Nanobody substitutions against a Geobacteraceae carboxypeptidase regulatory-like domain

The surface this nanobody covered was a stretch of beta strands and adjoining loops, with hydrophobic side chains interspersed among acidic and polar ones. It belonged to a carboxypeptidase regulatory-like domain-containing protein from Geobacteraceae. Every structure and binding outcome here was computed, and none was measured.

Target sequence, possibly a single domain of the protein: MSEWEITRHQVAIAGKVTDSTTGRPLPGARISVSGLWDTLELNAALDGHFHVLDLENGTYHVEASMPGSGYGTGIKQVTITRNSEGKIQMAVAELQLACVH

Starting nanobody (VHH): QVQLVESGGGSAQPGGSLRLSCAVSGSISNLQVYGWFRQAPGKQRELVARINYRDGKKNYADSVKGRFTISRDNGWNTVYLQSNSLKPEDSAVYYCNVGASDAEEPFLARYWGQGTQVTVSS

This is the structural model for those sequences.
Amino acid sequence: MSEWEITRHQVAIAGKVTDSTTGRPLPGARISVSGLWDTLELNAALDGHFHVLDLENGTYHVEASMPGSGYGTGIKQVTITRNSEGKIQMAVAELQLACVH
Amino acid sequence: QVQLVESGGGSAQPGGSLRLSCAVSGSISNLQVYGWFRQAPGKQRELVARINYRDGKKNYADSVKGRFTISRDNGWNTVYLQSNSLKPEDSAVYYCNVGASDAEEPFLARYWGQGTQVTVSS
Repeated sequence: MSEWEITRHQVAIAGKVTDSTTGRPLPGARISVSGLWDTLELNAALDGHFHVLDLENGTYHVEASMPGSGYGTGIKQVTITRNSEGKIQMAVAELQLACVH
Repeated sequence: QVQLVESGGGSAQPGGSLRLSCAVSGSISNLQVYGWFRQAPGKQRELVARINYRDGKKNYADSVKGRFTISRDNGWNTVYLQSNSLKPEDSAVYYCNVGASDAEEPFLARYWGQGTQVTVSS
């Protein structure tokens, strides 16, 4: 995360994608974050982590996949809220993908 | 380092028109969507209009359909909201917003401008 984004933005979702059996991170997993009006996409880092900044309050679906790899998808619903000072209450999205072969 | 600057707000009479502009500067990797949101005093921020970067599809809140039009220039440096047939209930601070991801780091962000006030007299 760049220095500029860290100082000016709030993390709404901190996530990680792992193999459900071994617990090892899944590098580059495709991440889809869906809210009411749009879906945004990114790829997780080599260590399986990803971040989503500055979401509006509401409920989001986070989906992780490894296309072409024999893994199933992982889905988690998270709810984003802000406290009385307007600070986002960071949600954690740990997504464990099952290998199907 | 993305900056969004809204302009074009101000006062209008009922039935009048305003054209809001959102100037976008800085580096935007993997731009996915622009939106216009608004917030009236004591209310939650609500979506007004959005335009998908990849296919240009537009969506509007029911309260503004047929009266407001979202558009953009060819280079996506400026996004507009043409606001016609204004009503007192359209009075709010209007915010431009961009949804994008970073090409180098694994994050998604929604970038917000500081807002422009629209006031429609009652």

Numbering ran sequentially along each chain, with no antibody scheme, and all substitutions were in the binder. The starting design, which had no reliable predicted pose, served as the initial running best.

Step 1 made p.Arg54Leu in CDR2 and p.Arg110Lys in CDR3, and versus the running best, the pair was predicted to bind worse. One removed a positive charge and the other kept one, but neither design docked convincingly enough for contacts to explain the loss.

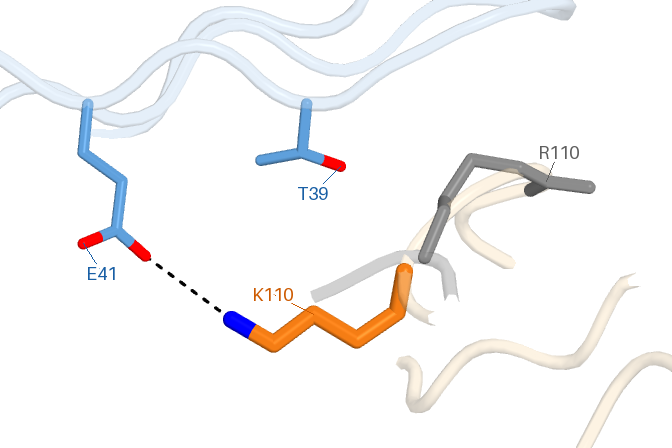
Binder p.Arg110Lys near target Thr39 and Glu41, with the old binder laid onto the new pose, the old side chain gray, the new one orange and target residues blue. In every panel, a dashed line is a polar contact in that particular model; the text goes by what most predictions agree on, which may be fewer bonds.

In step 2, p.Phe107Gly and p.Leu108Ile, when placed in the running best, shifted predicted binding unfavorably. CDR3 lost an aromatic ring and gained a flexible glycine beside a branched isoleucine. The pose stayed uncertain, and neither substitution could be blamed alone.

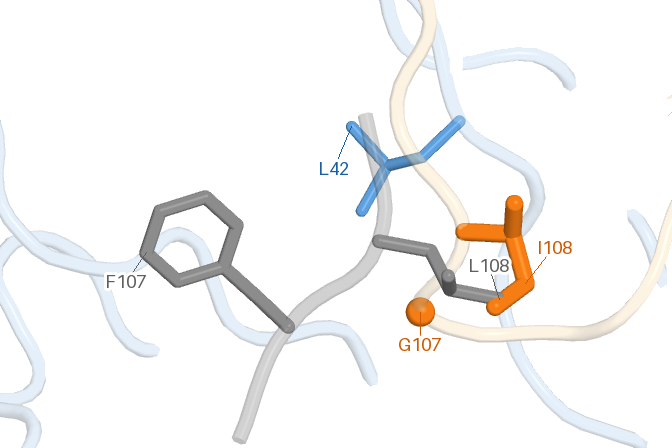
Overlay of p.Phe107Gly and p.Leu108Ile near target Leu42.

In the p.Leu108Ala variant of step 3, the binder's modelled hold was weaker. There were no dependable contacts to inspect, but the result suggested that hydrophobic bulk was useful at this CDR3 position.

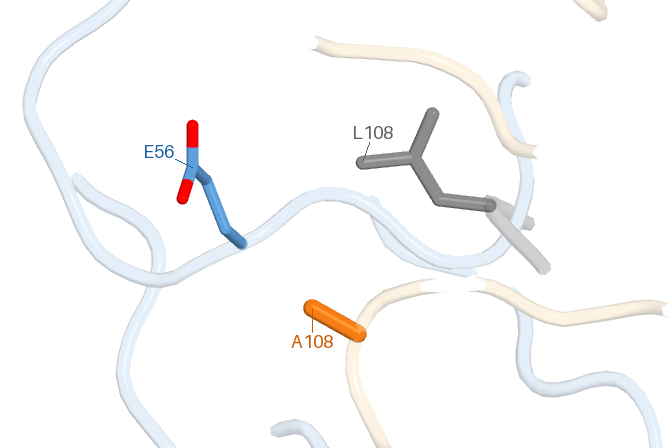
Overlay of p.Leu108Ala near target Glu56.

Step 4, p.Asn97His, was predicted to bind worse than the running best. An imidazole replaced a small amide at the base of CDR3, and the unsettled pose offered no explanation.

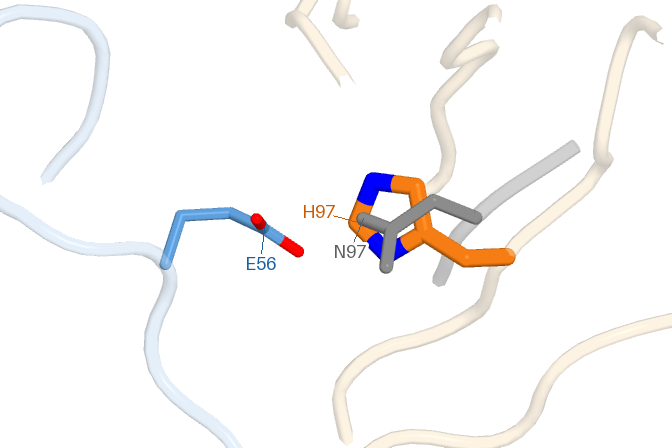
Binder p.Asn97His near target Glu56.

Step 5 combined p.Arg54His, p.Pro106Thr, p.Leu108Ala and p.Arg110Asn, which shifted computed binding unfavorably. Two arginines and a rigid proline were gone, and placement remained unclear. The alanine at 108 may have contributed, since it had already hurt on its own.

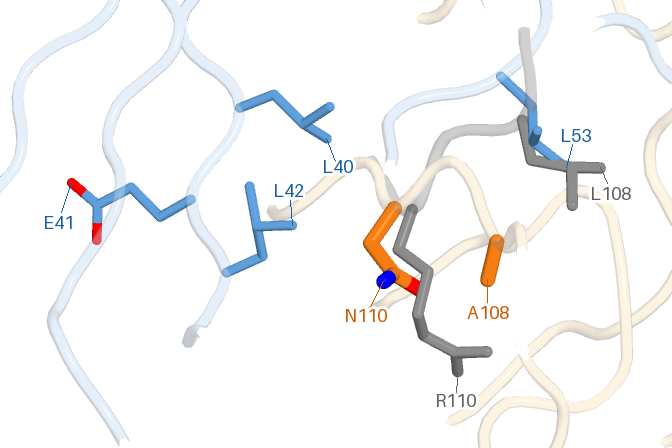
Overlay of p.Leu108Ala and p.Arg110Asn near target Leu40, Glu41, Leu42 and Leu53.

With p.Ser101Asn and p.Ala109Gly in step 6, the predicted hold was weaker. CDR3 gained an amide and lost a methyl group. Glycine might have loosened the loop, though no trustworthy complex supported that idea.

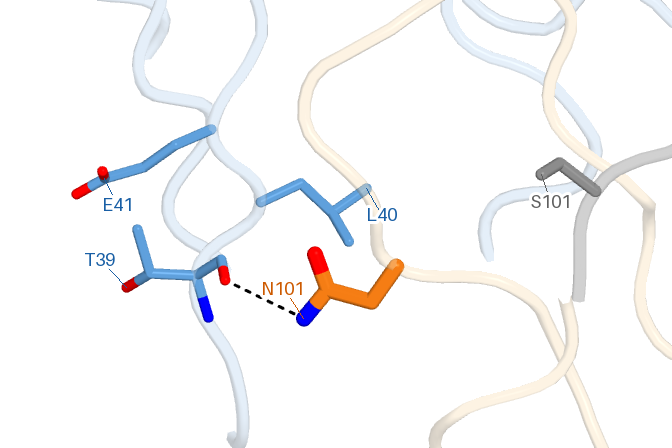
Overlay of p.Ser101Asn near target Thr39, Leu40 and Glu41.

Step 7 put p.Gln32Tyr and p.Val33Phe into CDR1, and the variant was expected to bind worse than the running best. Aromatic rings offer plenty of surface to bury, but these two did not settle the binder onto a site.

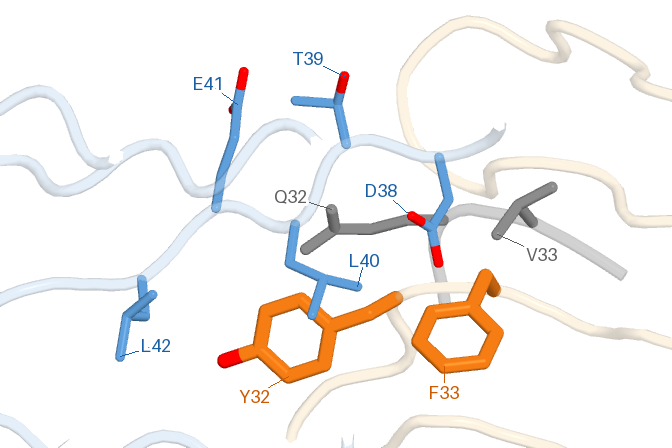
Binder p.Gln32Tyr and p.Val33Phe near target Asp38 through Leu42.

In step 8, p.Phe107Tyr left predicted binding about where it was. CDR3 apparently tolerated the added hydroxyl, but the pose was still unresolved and the substitution was not kept.

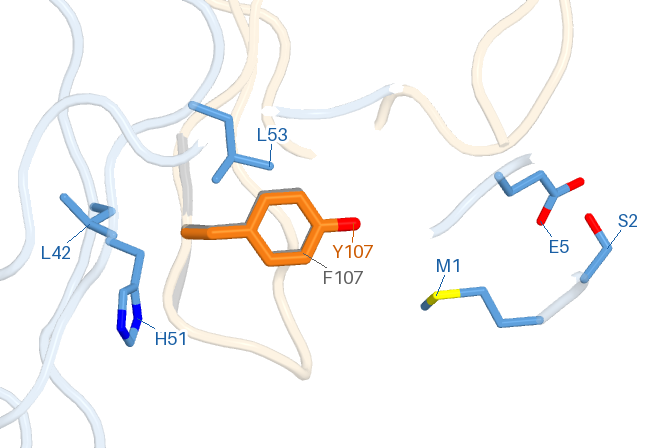
Binder p.Phe107Tyr near target Met1, Glu5, His51 and Leu53.

In step 9's variant, carrying p.Val33Ala, p.Asn97Phe and p.Leu108Ile, the modelled hold was essentially unchanged. A defined pose did appear: binder Ile108 rested against target Leu42 and made backbone-to-backbone hydrogen bonds with target His51 and Leu53, as a paired strand would. Binder Ala33 and Phe97 had no consistent partners. The starting design remained the running best.

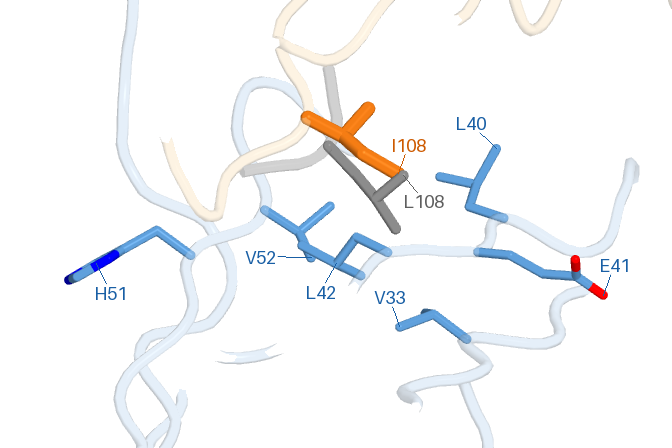
Binder p.Leu108Ile near target Leu40, Leu42, His51 and Val52.

Step 10, p.Ser101Leu, was predicted to bind worse than the running best. Making this CDR3 position greasier gave no credible pose, so the cause stayed unknown.

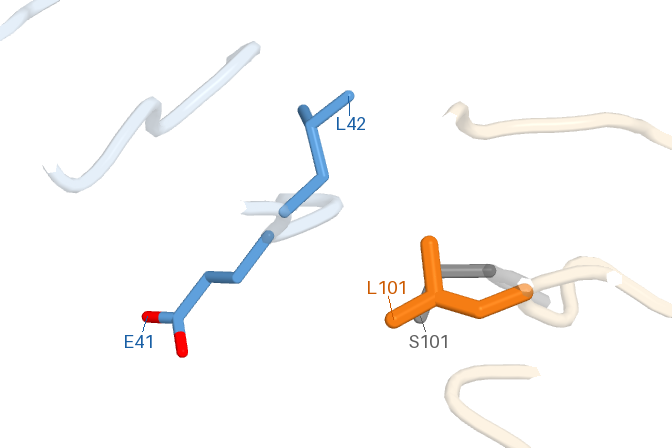
Binder p.Ser101Leu near target Glu41 and Leu42.

In step 11, p.Arg110Lys and p.Tyr111Gln shifted computed binding unfavorably. The end of CDR3 kept its charge and lost an aromatic ring, with no reliable contacts to interpret.

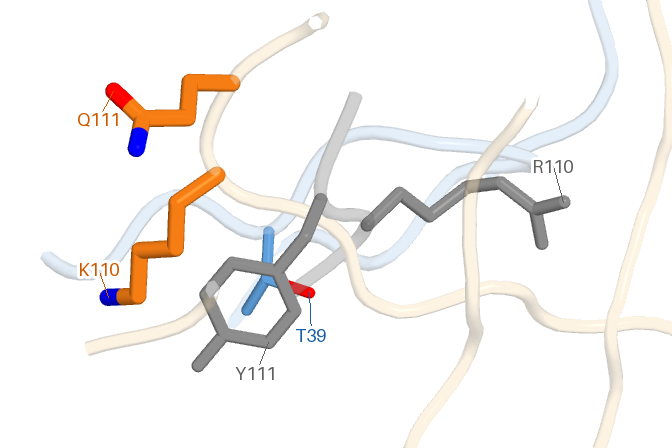
Overlay of p.Arg110Lys and p.Tyr111Gln near target Thr39.

With p.Ser101Leu, p.Leu108Gln and p.Tyr111Lys in step 12, the predicted hold was weaker. This repeated the unfavorable leucine at 101 and made two largely hydrophobic CDR3 positions polar, leaving the docking ambiguous.

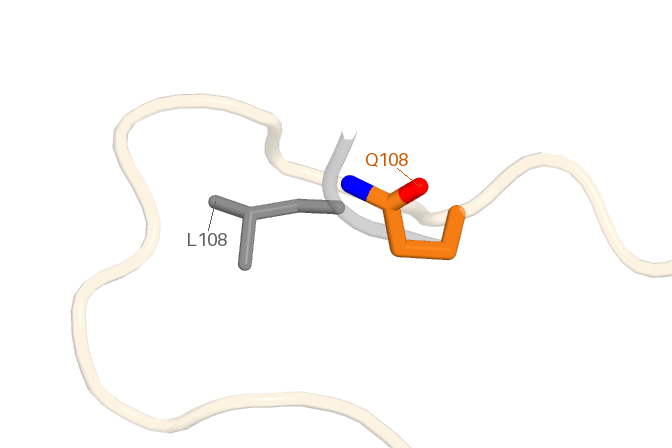
Overlay of p.Leu108Gln, with no target residue close enough to draw.

Step 13, p.Gly99Ala, was predicted to bind better than the running best. The binder now took a defined pose, with its Ala99 against target Leu40. The added methyl plausibly supplied a small hydrophobic contact while restricting the CDR3 backbone. This variant became the running best.

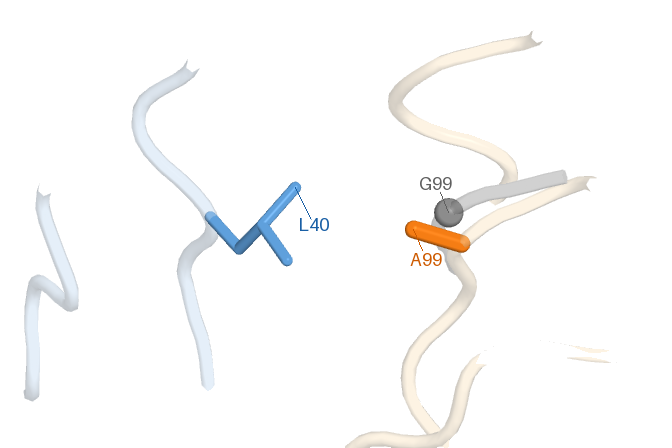
Binder p.Gly99Ala near target Leu40.

In step 14, p.Arg50Phe, p.Ala99Glu and p.Leu108Asn shifted predicted binding sharply for the worse, and the defined pose vanished. Binder Arg50, in CDR2, had formed a salt bridge with target Asp38, and had lain against target Trp37 while hydrogen bonding to its backbone. Binder Ala99 had touched target Leu40. Binder Leu108 had covered target Leu40, Leu42 and Val52, pairing its backbone with target His51 and Leu53.

Phenylalanine could not supply arginine's polar bonds, and glutamate and asparagine probably suited the hydrophobic patch poorly, although their shares of the loss could not be separated. None was kept.

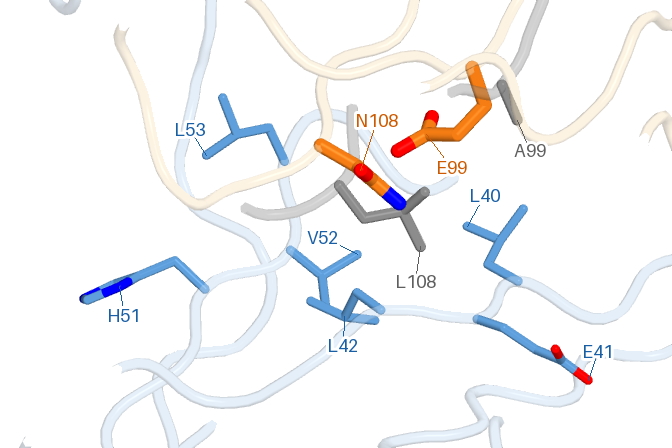
Binder p.Ala99Glu and p.Leu108Asn near target Leu40, Leu42, His51, Val52 and Leu53.

In the p.Pro106Ala and p.Leu108Ile variant of step 15, the modelled hold was stronger. Like the proline, binder Ala106 sat against target Ala44, Ala45 and Phe50 and paired its backbone with target His51. Binder Ile108 kept the leucine's backbone bonds and its contacts with target Leu40 and Leu42, but not Val52.

Elsewhere, binder Glu105 gained contact with target Ser2, while binder Ala99 and Arg110 lost contact with target Leu40 and Leu55, respectively. These contacts did not explain the gain, though both new residues may have suited a strand-like backbone better. Both were carried forward.

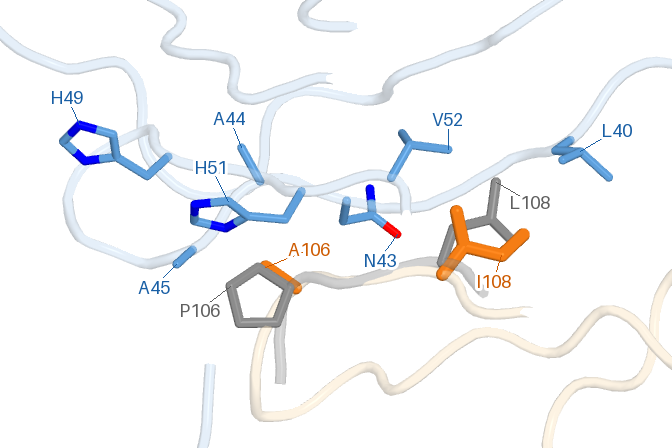
Binder p.Pro106Ala and p.Leu108Ile near target Leu40, Ala44, Ala45, His51 and Val52.

Step 16 made p.Tyr34Met, p.Phe107His and p.Arg110Asn, and versus the running best, it was predicted to bind far better. Binder Arg110 had formed a salt bridge with target Asp38. Asn110 instead bonded to the backbone of target Leu53 through both its backbone and its side chain, and nestled against target Asp54 and Leu55. Binder His107 stayed on target His51 and Leu53 but dropped the phenylalanine's contacts with target Met1 and Glu5. Position 34, in CDR1, had no steady partner before or after.

In the framework, binder Leu47 reached target Leu36, and binder Arg45 gained a salt bridge with target Glu56 while approaching the like-charged target Arg82. Binder Glu105 let go of target Met1 and Ser2, and binder Arg50 stopped packing against target Asp38. Longer backbone pairing was a plausible source of the gain, but p.Arg110Asn was never tested alone and had also been in step 5's losing combination. All three substitutions were kept.

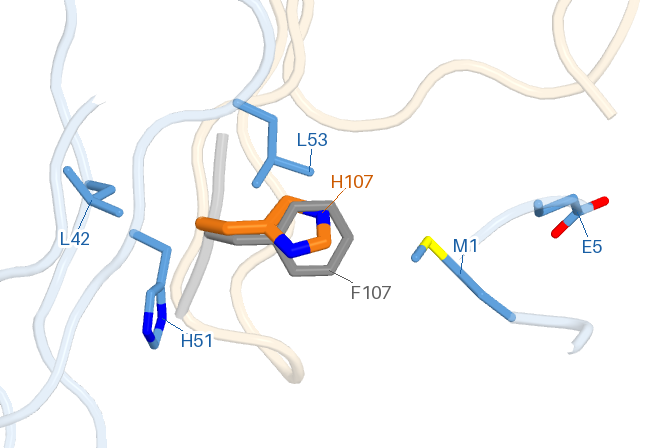
Binder p.Phe107His near target Met1, Glu5, His51 and Leu53.

In step 17, p.Asn30Gly, p.Arg54Lys, p.Ser101Tyr and p.Ala109Thr shifted predicted binding favorably. Binder Ser101 had only grazed target Glu41 and Leu42, whereas Tyr101 lay against that leucine and hydrogen bonded to the backbone of target Asn43. Tyrosine can do both jobs, unlike the leucine tried in an earlier background. Binder Thr109 pressed on target His9 and Leu53, where alanine had merely brushed the latter.

Binder Arg54 had sat near target Arg30, while Lys54 made no consistent contact, perhaps easing repulsion. Binder position 30 had no steady partner either way. Binder Asn52 gained contact with target Asp38, binder Val33 left target Leu40, and binder Arg50 lost its packing on target Trp37 and its salt bridge with target Asp38. The four substitutions were kept, with none individually credited.

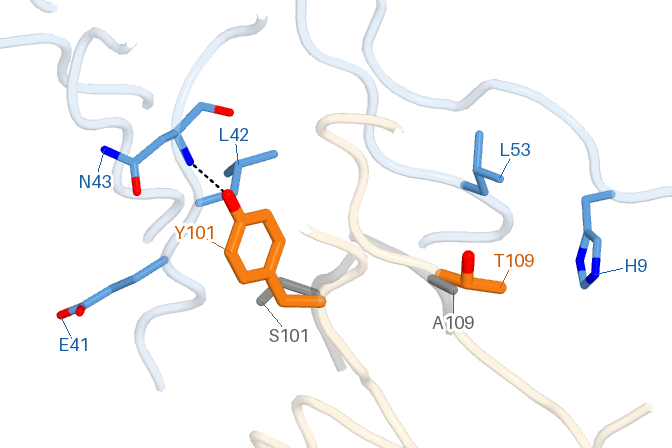
Binder p.Ser101Tyr and p.Ala109Thr near target His9, Leu42, Asn43 and Leu53.

That design, combining steps 13, 15, 16 and 17, was the best overall. It had a confidently modelled interface and was predicted to bind far better than the start.

Final sequence: QVQLVESGGGSAQPGGSLRLSCAVSGSISGLQVMGWFRQAPGKQRELVARINYKDGKKNYADSVKGRFTISRDNGWNTVYLQSNSLKPEDSAVYYCNVAAYDAEEAHITNYWGQGTQVTVSS

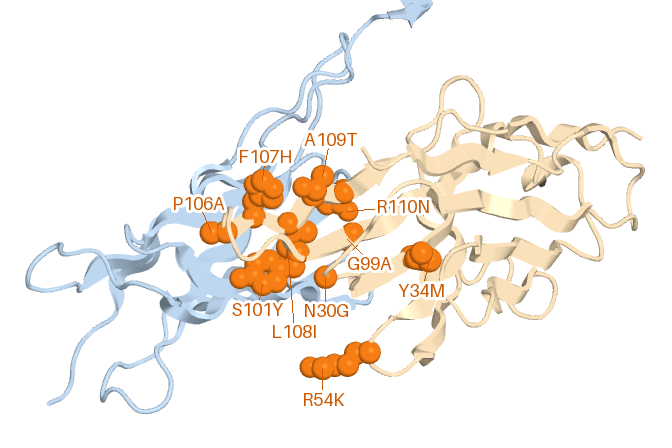
The whole final complex, with the target pale blue, the binder pale orange and side chains that differ from the start as orange spheres.

The predictions favored a CDR3 lying along the target like an extra strand, with the backbones of binder residues 106, 108 and 110 paired to target His51 and Leu53. The target's Leu40, Leu42 and Val52 patch suited a small alanine at binder position 99, the only substitution to help on its own, along with a bulky aliphatic residue at 108 and a tyrosine at 101. Binder Ala106, His107, Thr109 and Asn110 were favored within combinations. Around this core, binder Phe37 and Leu47 supplied hydrophobic cover for the target's Leu36 and Trp37 loop, while binder Arg45 and Asn52 gave target Glu56 and Asp38 a charged and a polar partner, respectively.

The predictions argued against shrinking binder position 108 to alanine and against leucine at 101, at least in the starting background. On the less direct evidence of combinations, they also disfavored polar residues at 108, a negative charge at 99, and glycine at 107 or 109.